# A nanobody against thioredoxin, side chain by side chain

The starting design is a 115-residue nanobody (VHH) that sits against helices, loops and a strand of thioredoxin from Enterobacterales. All structures and outcomes described here are computed predictions, and none comes from an experiment.

Target sequence: MNKIIELTDQNFEEQVLNSKSFFLVDFWAQWCNPCKILAPILEEISKEYSNKVIVGKLNIEENPNTAPVYSIRSIPTLLLFNNSEVLATKVGAVSKLELKEFLDENIN

Starting nanobody: QLQLVESGGGLVQAGGSMRLSCAASRNIIGYVMGWHRQAPGKQRELVAKIIKGYTEYADSVKGRFTISRDNTKNTVYLQMNSLKVEDTAVYYCAALRIRDGETYWGQGTQVTVSS

Computed backbone of the complex, before any changes:
Amino acid sequence: MNKIIELTDQNFEEQVLNSKSFFLVDFWAQWCNPCKILAPILEEISKEYSNKVIVGKLNIEENPNTAPVYSIRSIPTLLLFNNSEVLATKVGAVSKLELKEFLDENIN
Amino acid sequence: QLQLVESGGGLVQAGGSMRLSCAASRNIIGYVMGWHRQAPGKQRELVAKIIKGYTEYADSVKGRFTISRDNTKNTVYLQMNSLKVEDTAVYYCAALRIRDGETYWGQGTQVTVSS
Repeated sequence: MNKIIELTDQNFEEQVLNSKSFFLVDFWAQWCNPCKILAPILEEISKEYSNKVIVGKLNIEENPNTAPVYSIRSIPTLLLFNNSEVLATKVGAVSKLELKEFLDENIN
Repeated sequence: QLQLVESGGGLVQAGGSMRLSCAASRNIIGYVMGWHRQAPGKQRELVAKIIKGYTEYADSVKGRFTISRDNTKNTVYLQMNSLKVEDTAVYYCAALRIRDGETYWGQGTQVTVSS
């Protein structure tokens, strides 16, 4: 079972905006090497924070409509959602420690 | 087909306030709603947008304009305070459906700010 949700333009509203949980969204593309560095870190975080945050990834080449709504200007970019609002943004690839600090600052 | 009708425009003195309304022909819950404006001889620019609990504003209107929505009336509002002559433009309501990227526009309403 895949713990990271594959997000699309078609499912973004139902999965992210209608969610009652904290939702971390990774905006990425296949050509983006820093995105590939971030991917295994997200897998680890999704397991460690499985009762605190839902993690999803959205490929911006395959899903061109969502990122512009949130003014995503570079990738990778992480958006943390709660109750349909963007609580916090992290731009660029980050270490696992940095990502844990980011989540702990905004979830707790 | 989603139809959008703007209202509330007109003439106002600088420093004044005005509220624009955008009535939608059907449910707007699943849409990114926005206000754009176009001054004579200029390109249309985003003023404000709202999707559920997220709002975003152009830097030129931050702190003066507020976008809001009333889903029970299928209506979006733009409250404009501390108006300046440079806010003079035709204001357009827009709706974007993320699922397929379809965008709908209203006919526009003129806002004129006199000094």

Residues are numbered sequentially along each chain, not by an antibody scheme.

In the binder's CDR1, V32 rests on target V69. In CDR2, K49 hydrogen-bonds to the backbone of target P68 and V69, and E56 to target S71. Between them, I51 lies against target L17 and Y70, K52 meets target L17 and S84 while hydrogen-bonding to N18, and Y54 leans on target Y70 and V86. In CDR3, I98 nestles among target D9, N65, T66 and V69, and R99 lies along target Q10. The backbones of these two binder residues hydrogen-bond to target N65 and Q10, respectively.

## CDR2 against target Y70 and V86

Round 1 tests Y54->L, and the predicted verdict is strongly detrimental. The binder's tyrosine lies against target Y70 and V86, whereas the leucine variant cannot be placed reliably on the target. Leucine is hydrophobic too, so the site may need the reach and flat face of a ring.

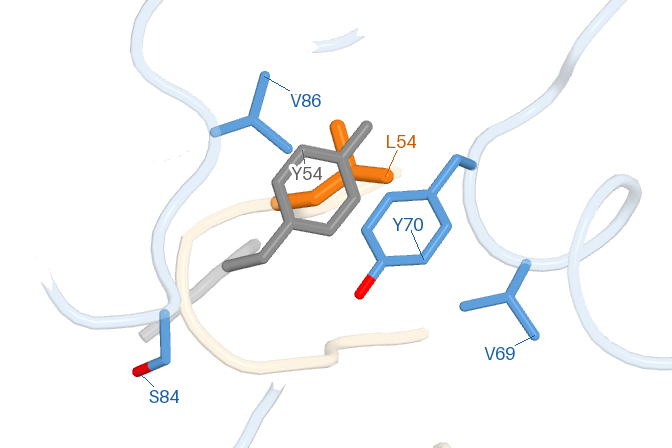
Y54->L near target V69, Y70, S84 and V86, with the old side chain in gray, the new one in orange and target residues in blue. In every panel, a dashed line is a polar contact in that particular model; only those that persist from model to model count as bonds in the text.

For round 2, consider V32->I/Y54->S. Relative to the running best, still the starting design, predicted affinity is sharply lowered. Isoleucine adds bulk where valine meets target V69, and serine removes the ring from target Y70 and V86. No dependable binding geometry emerges. Round 1 makes the missing ring the likelier cause, but the two mutations are not separated.

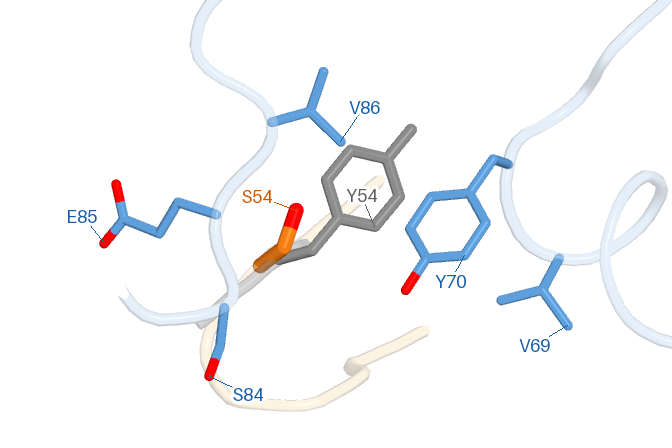
Y54->S, laid onto the earlier design's pose, near target Y70, S84, E85 and V86.

## CDR3 around target N65

Round 3 brings L96->Y/D100->T, and with this pair the modelled interaction is reinforced. Binder L96 only grazes target V69, but tyrosine packs against it and hydrogen-bonds to the backbone of target N65. Binder position 100 just brushes N65 with either side chain. Nearby, binder R97 and R99 gain salt bridges to target E13.

The tyrosine's reach may help, and removing an acidic residue may free the arginines to face the target, so neither mutation takes sole credit. Both are carried forward in the new running best.

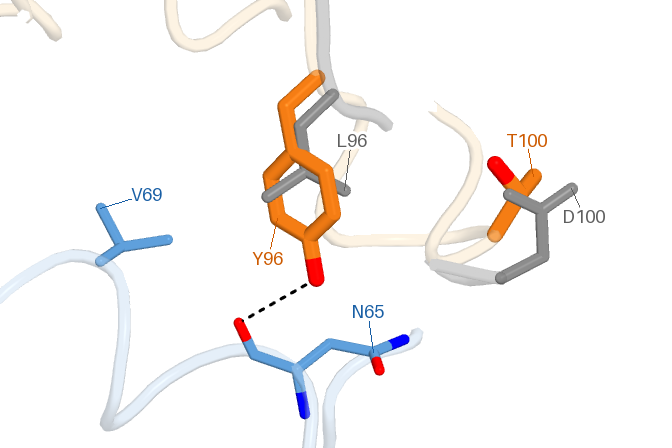
L96->Y/D100->T beside target N65 and V69.

If the binder undergoes R99->N/G101->L, as in round 4, its complex is expected to form far less readily. Binder R99 contacts target Q10 and pairs with E13, while binder G101 scarcely meets target N65. The variant has no trustworthy pose to inspect. Asparagine gives up length and charge, and leucine may restrict a loop that needs glycine's flexibility. Neither is kept.

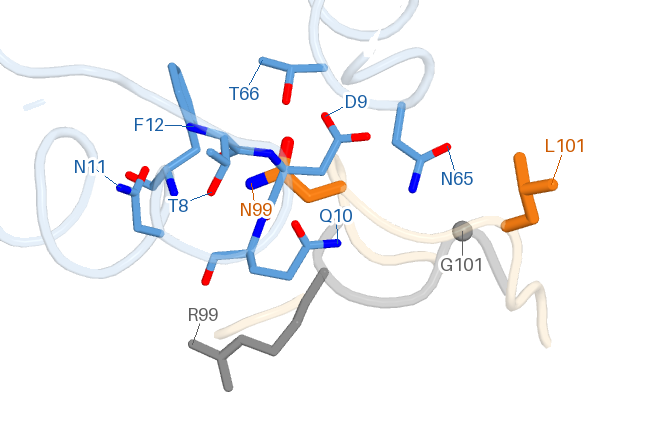
R99->N/G101->L, laid onto the earlier design's pose, near target D9, Q10, N65 and T66.

## CDR2 from target L17 to V86, with its CDR3 partners

Swap in G53->R for round 5, and the nanobody ends up a stronger predicted binder. Glycine makes a backbone-to-backbone hydrogen bond with target V86, whereas arginine stretches along target N83, S84 and E85. Binder K52 also gains packing and a salt bridge with target E13, although binder I51 loses its packing against target V69 and Y70. A long, positive side chain plausibly suits this polar, acidic patch. R53 joins the running best.

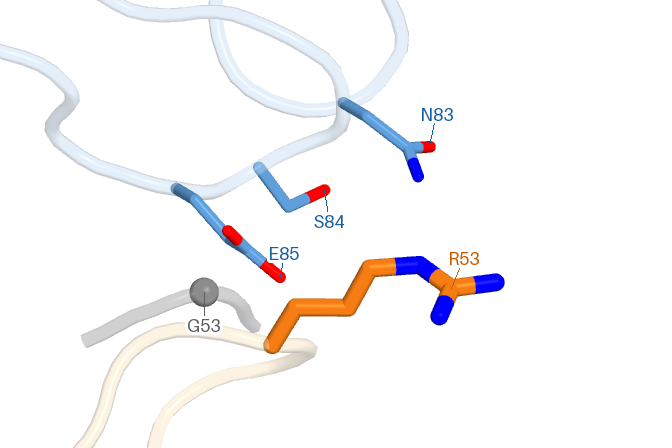
G53->R beside target N83, S84 and E85.

Round 6 tests I51->V, and the computed verdict is inconsequential. The binder's isoleucine rests on target L17, while the shorter valine only skims L17, V69, Y70 and S84. Apparently this position tolerates a somewhat smaller hydrophobic residue. The running best keeps I51.

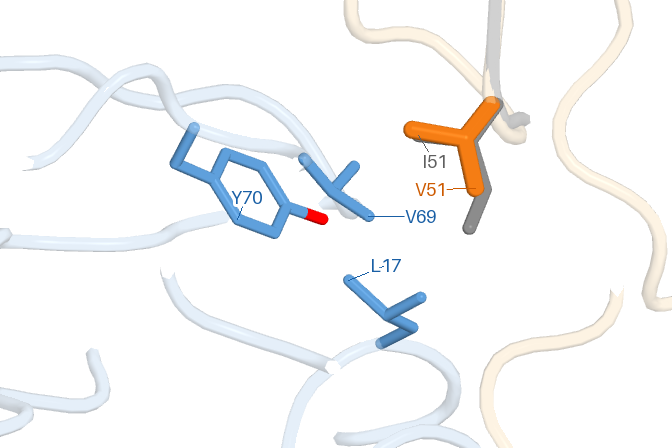
I51->V among target L17, V69 and Y70.

For round 7, consider Y54->N. Predicted affinity falls far below that of the running best. Where tyrosine presses against target Y70 and V86, asparagine hardly reaches them. Binder R53 also loses its contact with target S84, and renewed packing of binder I51 against target V69 and Y70 does not compensate. A small polar amide seems a poor substitute for a ring on this largely nonpolar surface.

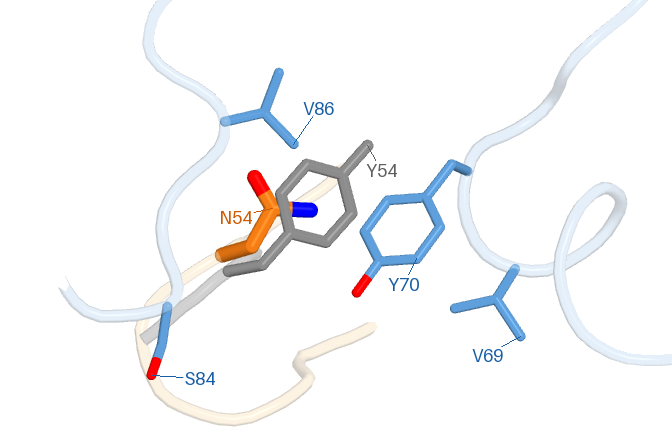
Y54->N near target V69, Y70, S84 and V86.

Round 8 brings R53->Y/I98->V, and with this pair the predicted interaction is severely undermined. Tyrosine at binder position 53 keeps contact with target E85 but gives up N83 and S84. Valine at binder position 98 preserves most of isoleucine's contacts but falls short of target V69. Binder K52 also lets go of target E13, while binder I51 regains target V69 and Y70. Either mutation could account for the drop, and neither is kept.

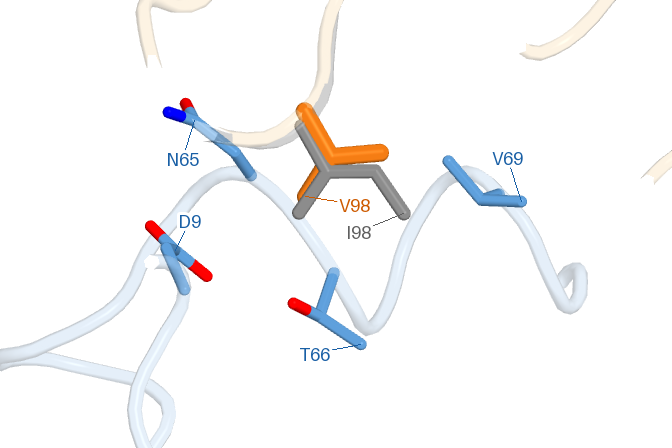
I98->V among target D9, N65, T66 and V69.

If the binder undergoes Y54->M/Y96->H, as in round 9, the complex is predicted to form much less readily. Methionine still touches target Y70 and V86 and adds E85. Histidine, however, loses the tyrosine's hydrogen bond to target N65 and most of its contact with V69. Other losses include the bond from binder K49 to target P68 and the packing of binder I51 against target L17. The contacts point toward position 96, but methionine's lack of a ring may matter as much.

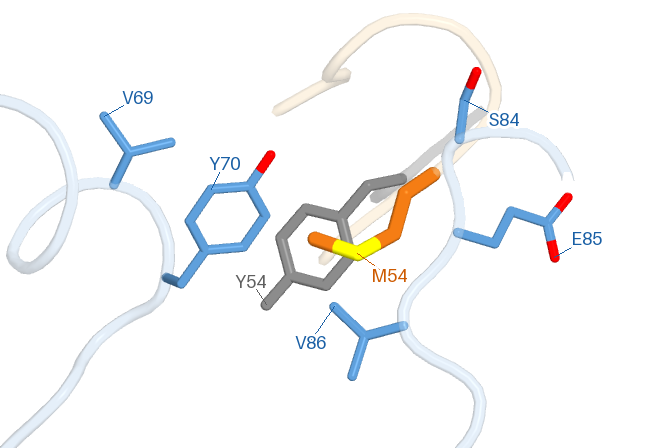
Y54->M near target Y70, S84, E85 and V86.

Swap in Y54->F for round 10, and the nanobody is predicted to bind much like the running best. Phenylalanine preserves the packing against target Y70 and V86, and its backbone hydrogen-bonds to that of target S84. Compared with leucine and asparagine, this result suggests that the aromatic ring does the work and the hydroxyl is dispensable. The running best retains Y54.

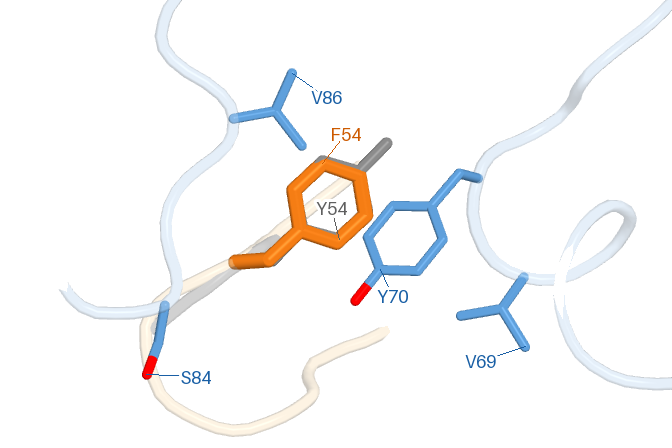
Y54->F near target V69, Y70, S84 and V86.

Round 11 tests R53->L/Y54->S, and the predicted effect is heavily detrimental. The original binder pair covers target Y70 and the stretch from N83 to V86, but both replacements pack against E85 alone. Binder K52 also loses packing against target E13. The result fits a need for a ring at position 54, though losing the arginine may contribute.

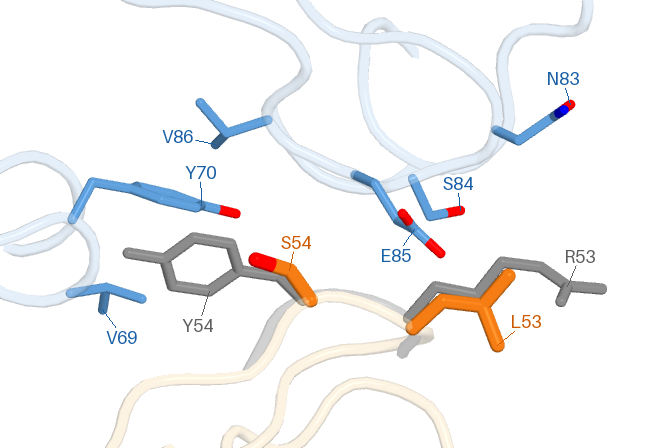
R53->L/Y54->S beside target Y70, N83, S84, E85 and V86.

## The loops around target E13, L17 and N65

For round 12, consider G30->A/I51->L. Relative to the running best, predicted affinity is raised. Binder position 30 only grazes target E13 before and after, and leucine rests on target L17 as isoleucine does. Binder K52 even loses its hydrogen bond to target N18, so the contacts do not explain the gain. Alanine might steady CDR1, or leucine might fit more comfortably. Both mutations pass into the running best.

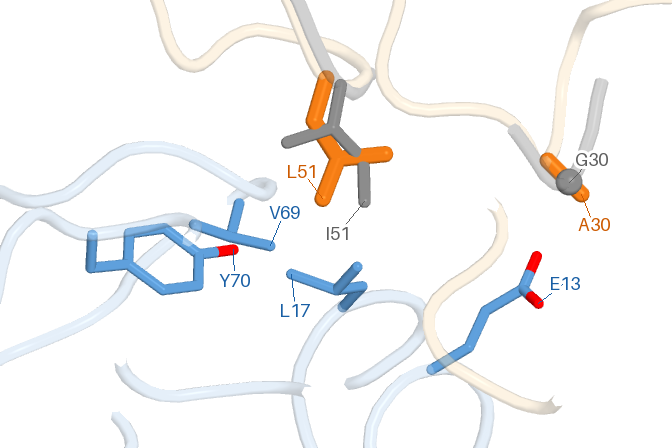
G30->A/I51->L near target E13, L17, V69 and Y70.

Round 13 brings I98->H, and with this mutation the modelled interaction is greatly weakened. The binder's isoleucine fits among target D9, N65, T66 and V69. Histidine retains only the packing and backbone hydrogen bond with N65. A flat, more polar ring probably cannot fill this space as a branched aliphatic side chain does, and I98 stays.

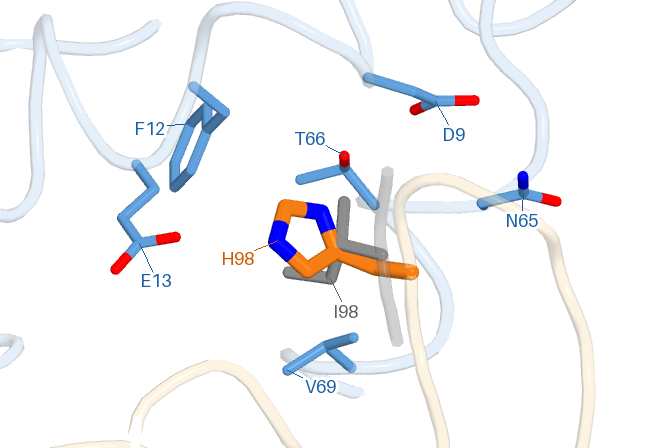
I98->H among target D9, F12, E13, N65, T66 and V69.

If the binder undergoes L51->N/T100->H, as in round 14, its complex is expected to form far less readily. Binder L51 lies against target L17, whereas binder T100 hardly meets target N65. The variant finds no convincing placement. Putting a polar amide against the target's leucine is a plausible cause, but an effect of the bulkier histidine cannot be excluded.

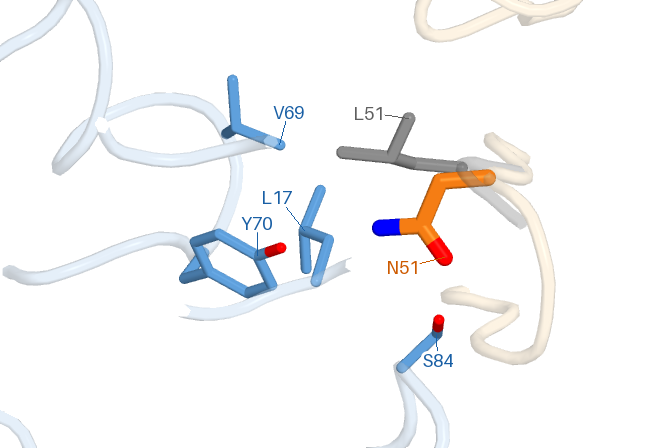
L51->N, laid onto the earlier design's pose, near target L17, V69, Y70 and S84.

Swap in K52->F for round 15, and the nanobody ends up a much weaker predicted binder. Phenylalanine touches target E13, L17 and S84 just as lysine does, but it cannot form the salt bridge with E13. Lysine seems to suit this spot because it offers both a hydrocarbon stem for packing and a charged tip.

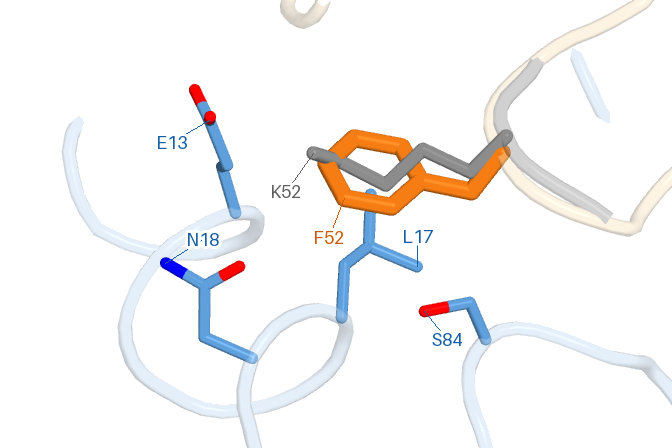
K52->F beside target E13, L17, N18 and S84.

Round 16 tests R99->K, and the predicted effect is negligible. Lysine keeps the packing and backbone hydrogen bond with target Q10 but loses the salt bridge to target E13. That bridge appears more expendable than the one from binder K52, so salt bridges to the same residue need not be equally valuable. The running best keeps R99.

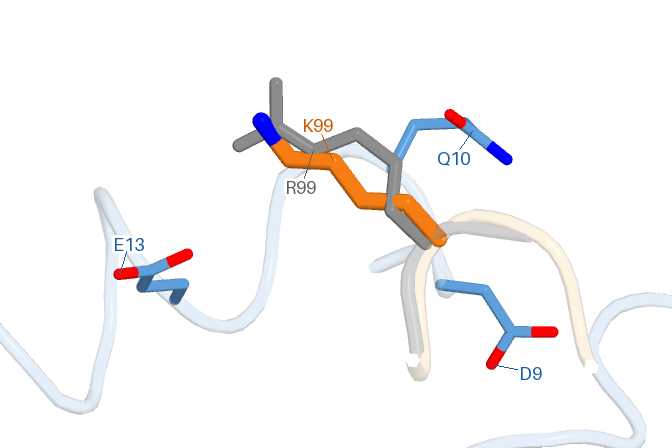
R99->K near target D9, Q10 and E13.

## The whole interface

The best design overall comes from round 12 and carries G30->A/I51->L/G53->R/L96->Y/D100->T. It is predicted to bind far better than the start, and its interface is modelled with confidence.

Final nanobody: QLQLVESGGGLVQAGGSMRLSCAASRNIIAYVMGWHRQAPGKQRELVAKILKRYTEYADSVKGRFTISRDNTKNTVYLQMNSLKVEDTAVYYCAAYRIRTGETYWGQGTQVTVSS

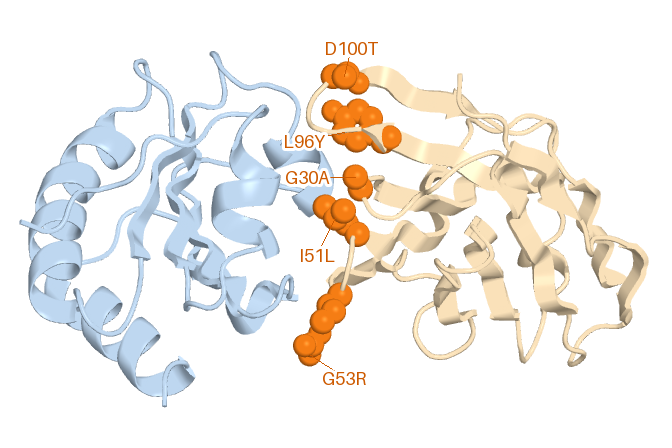
The final complex, with the target in pale blue, the binder in pale orange and the side chains that differ from the start as orange spheres.

In the binder's CDR2, the predictions favor an aromatic ring at position 54, either tyrosine or phenylalanine, against target Y70 and V86. They also favor an aliphatic residue at 51 near target L17, lysine at 52 to pair with target E13, and arginine at 53, which forms a salt bridge with target E85 in the final model.

In CDR3, they favor isoleucine at 98 and, as part of a paired change, tyrosine at 96, both against target N65 and V69. Position 99 accepts arginine or lysine beside target Q10. Binder V32, K49, E56 and R97 supply further contacts, though none is tested alone.

The clearest changes to avoid, by these predictions, are replacing the ring at 54 with leucine or asparagine, trading the charge at 52 for a hydrophobic ring, and putting histidine at 98. Paired mutations also cast doubt on serine or methionine at 54, a polar residue at 51, tyrosine or leucine at 53, and smaller side chains at 96 and 98.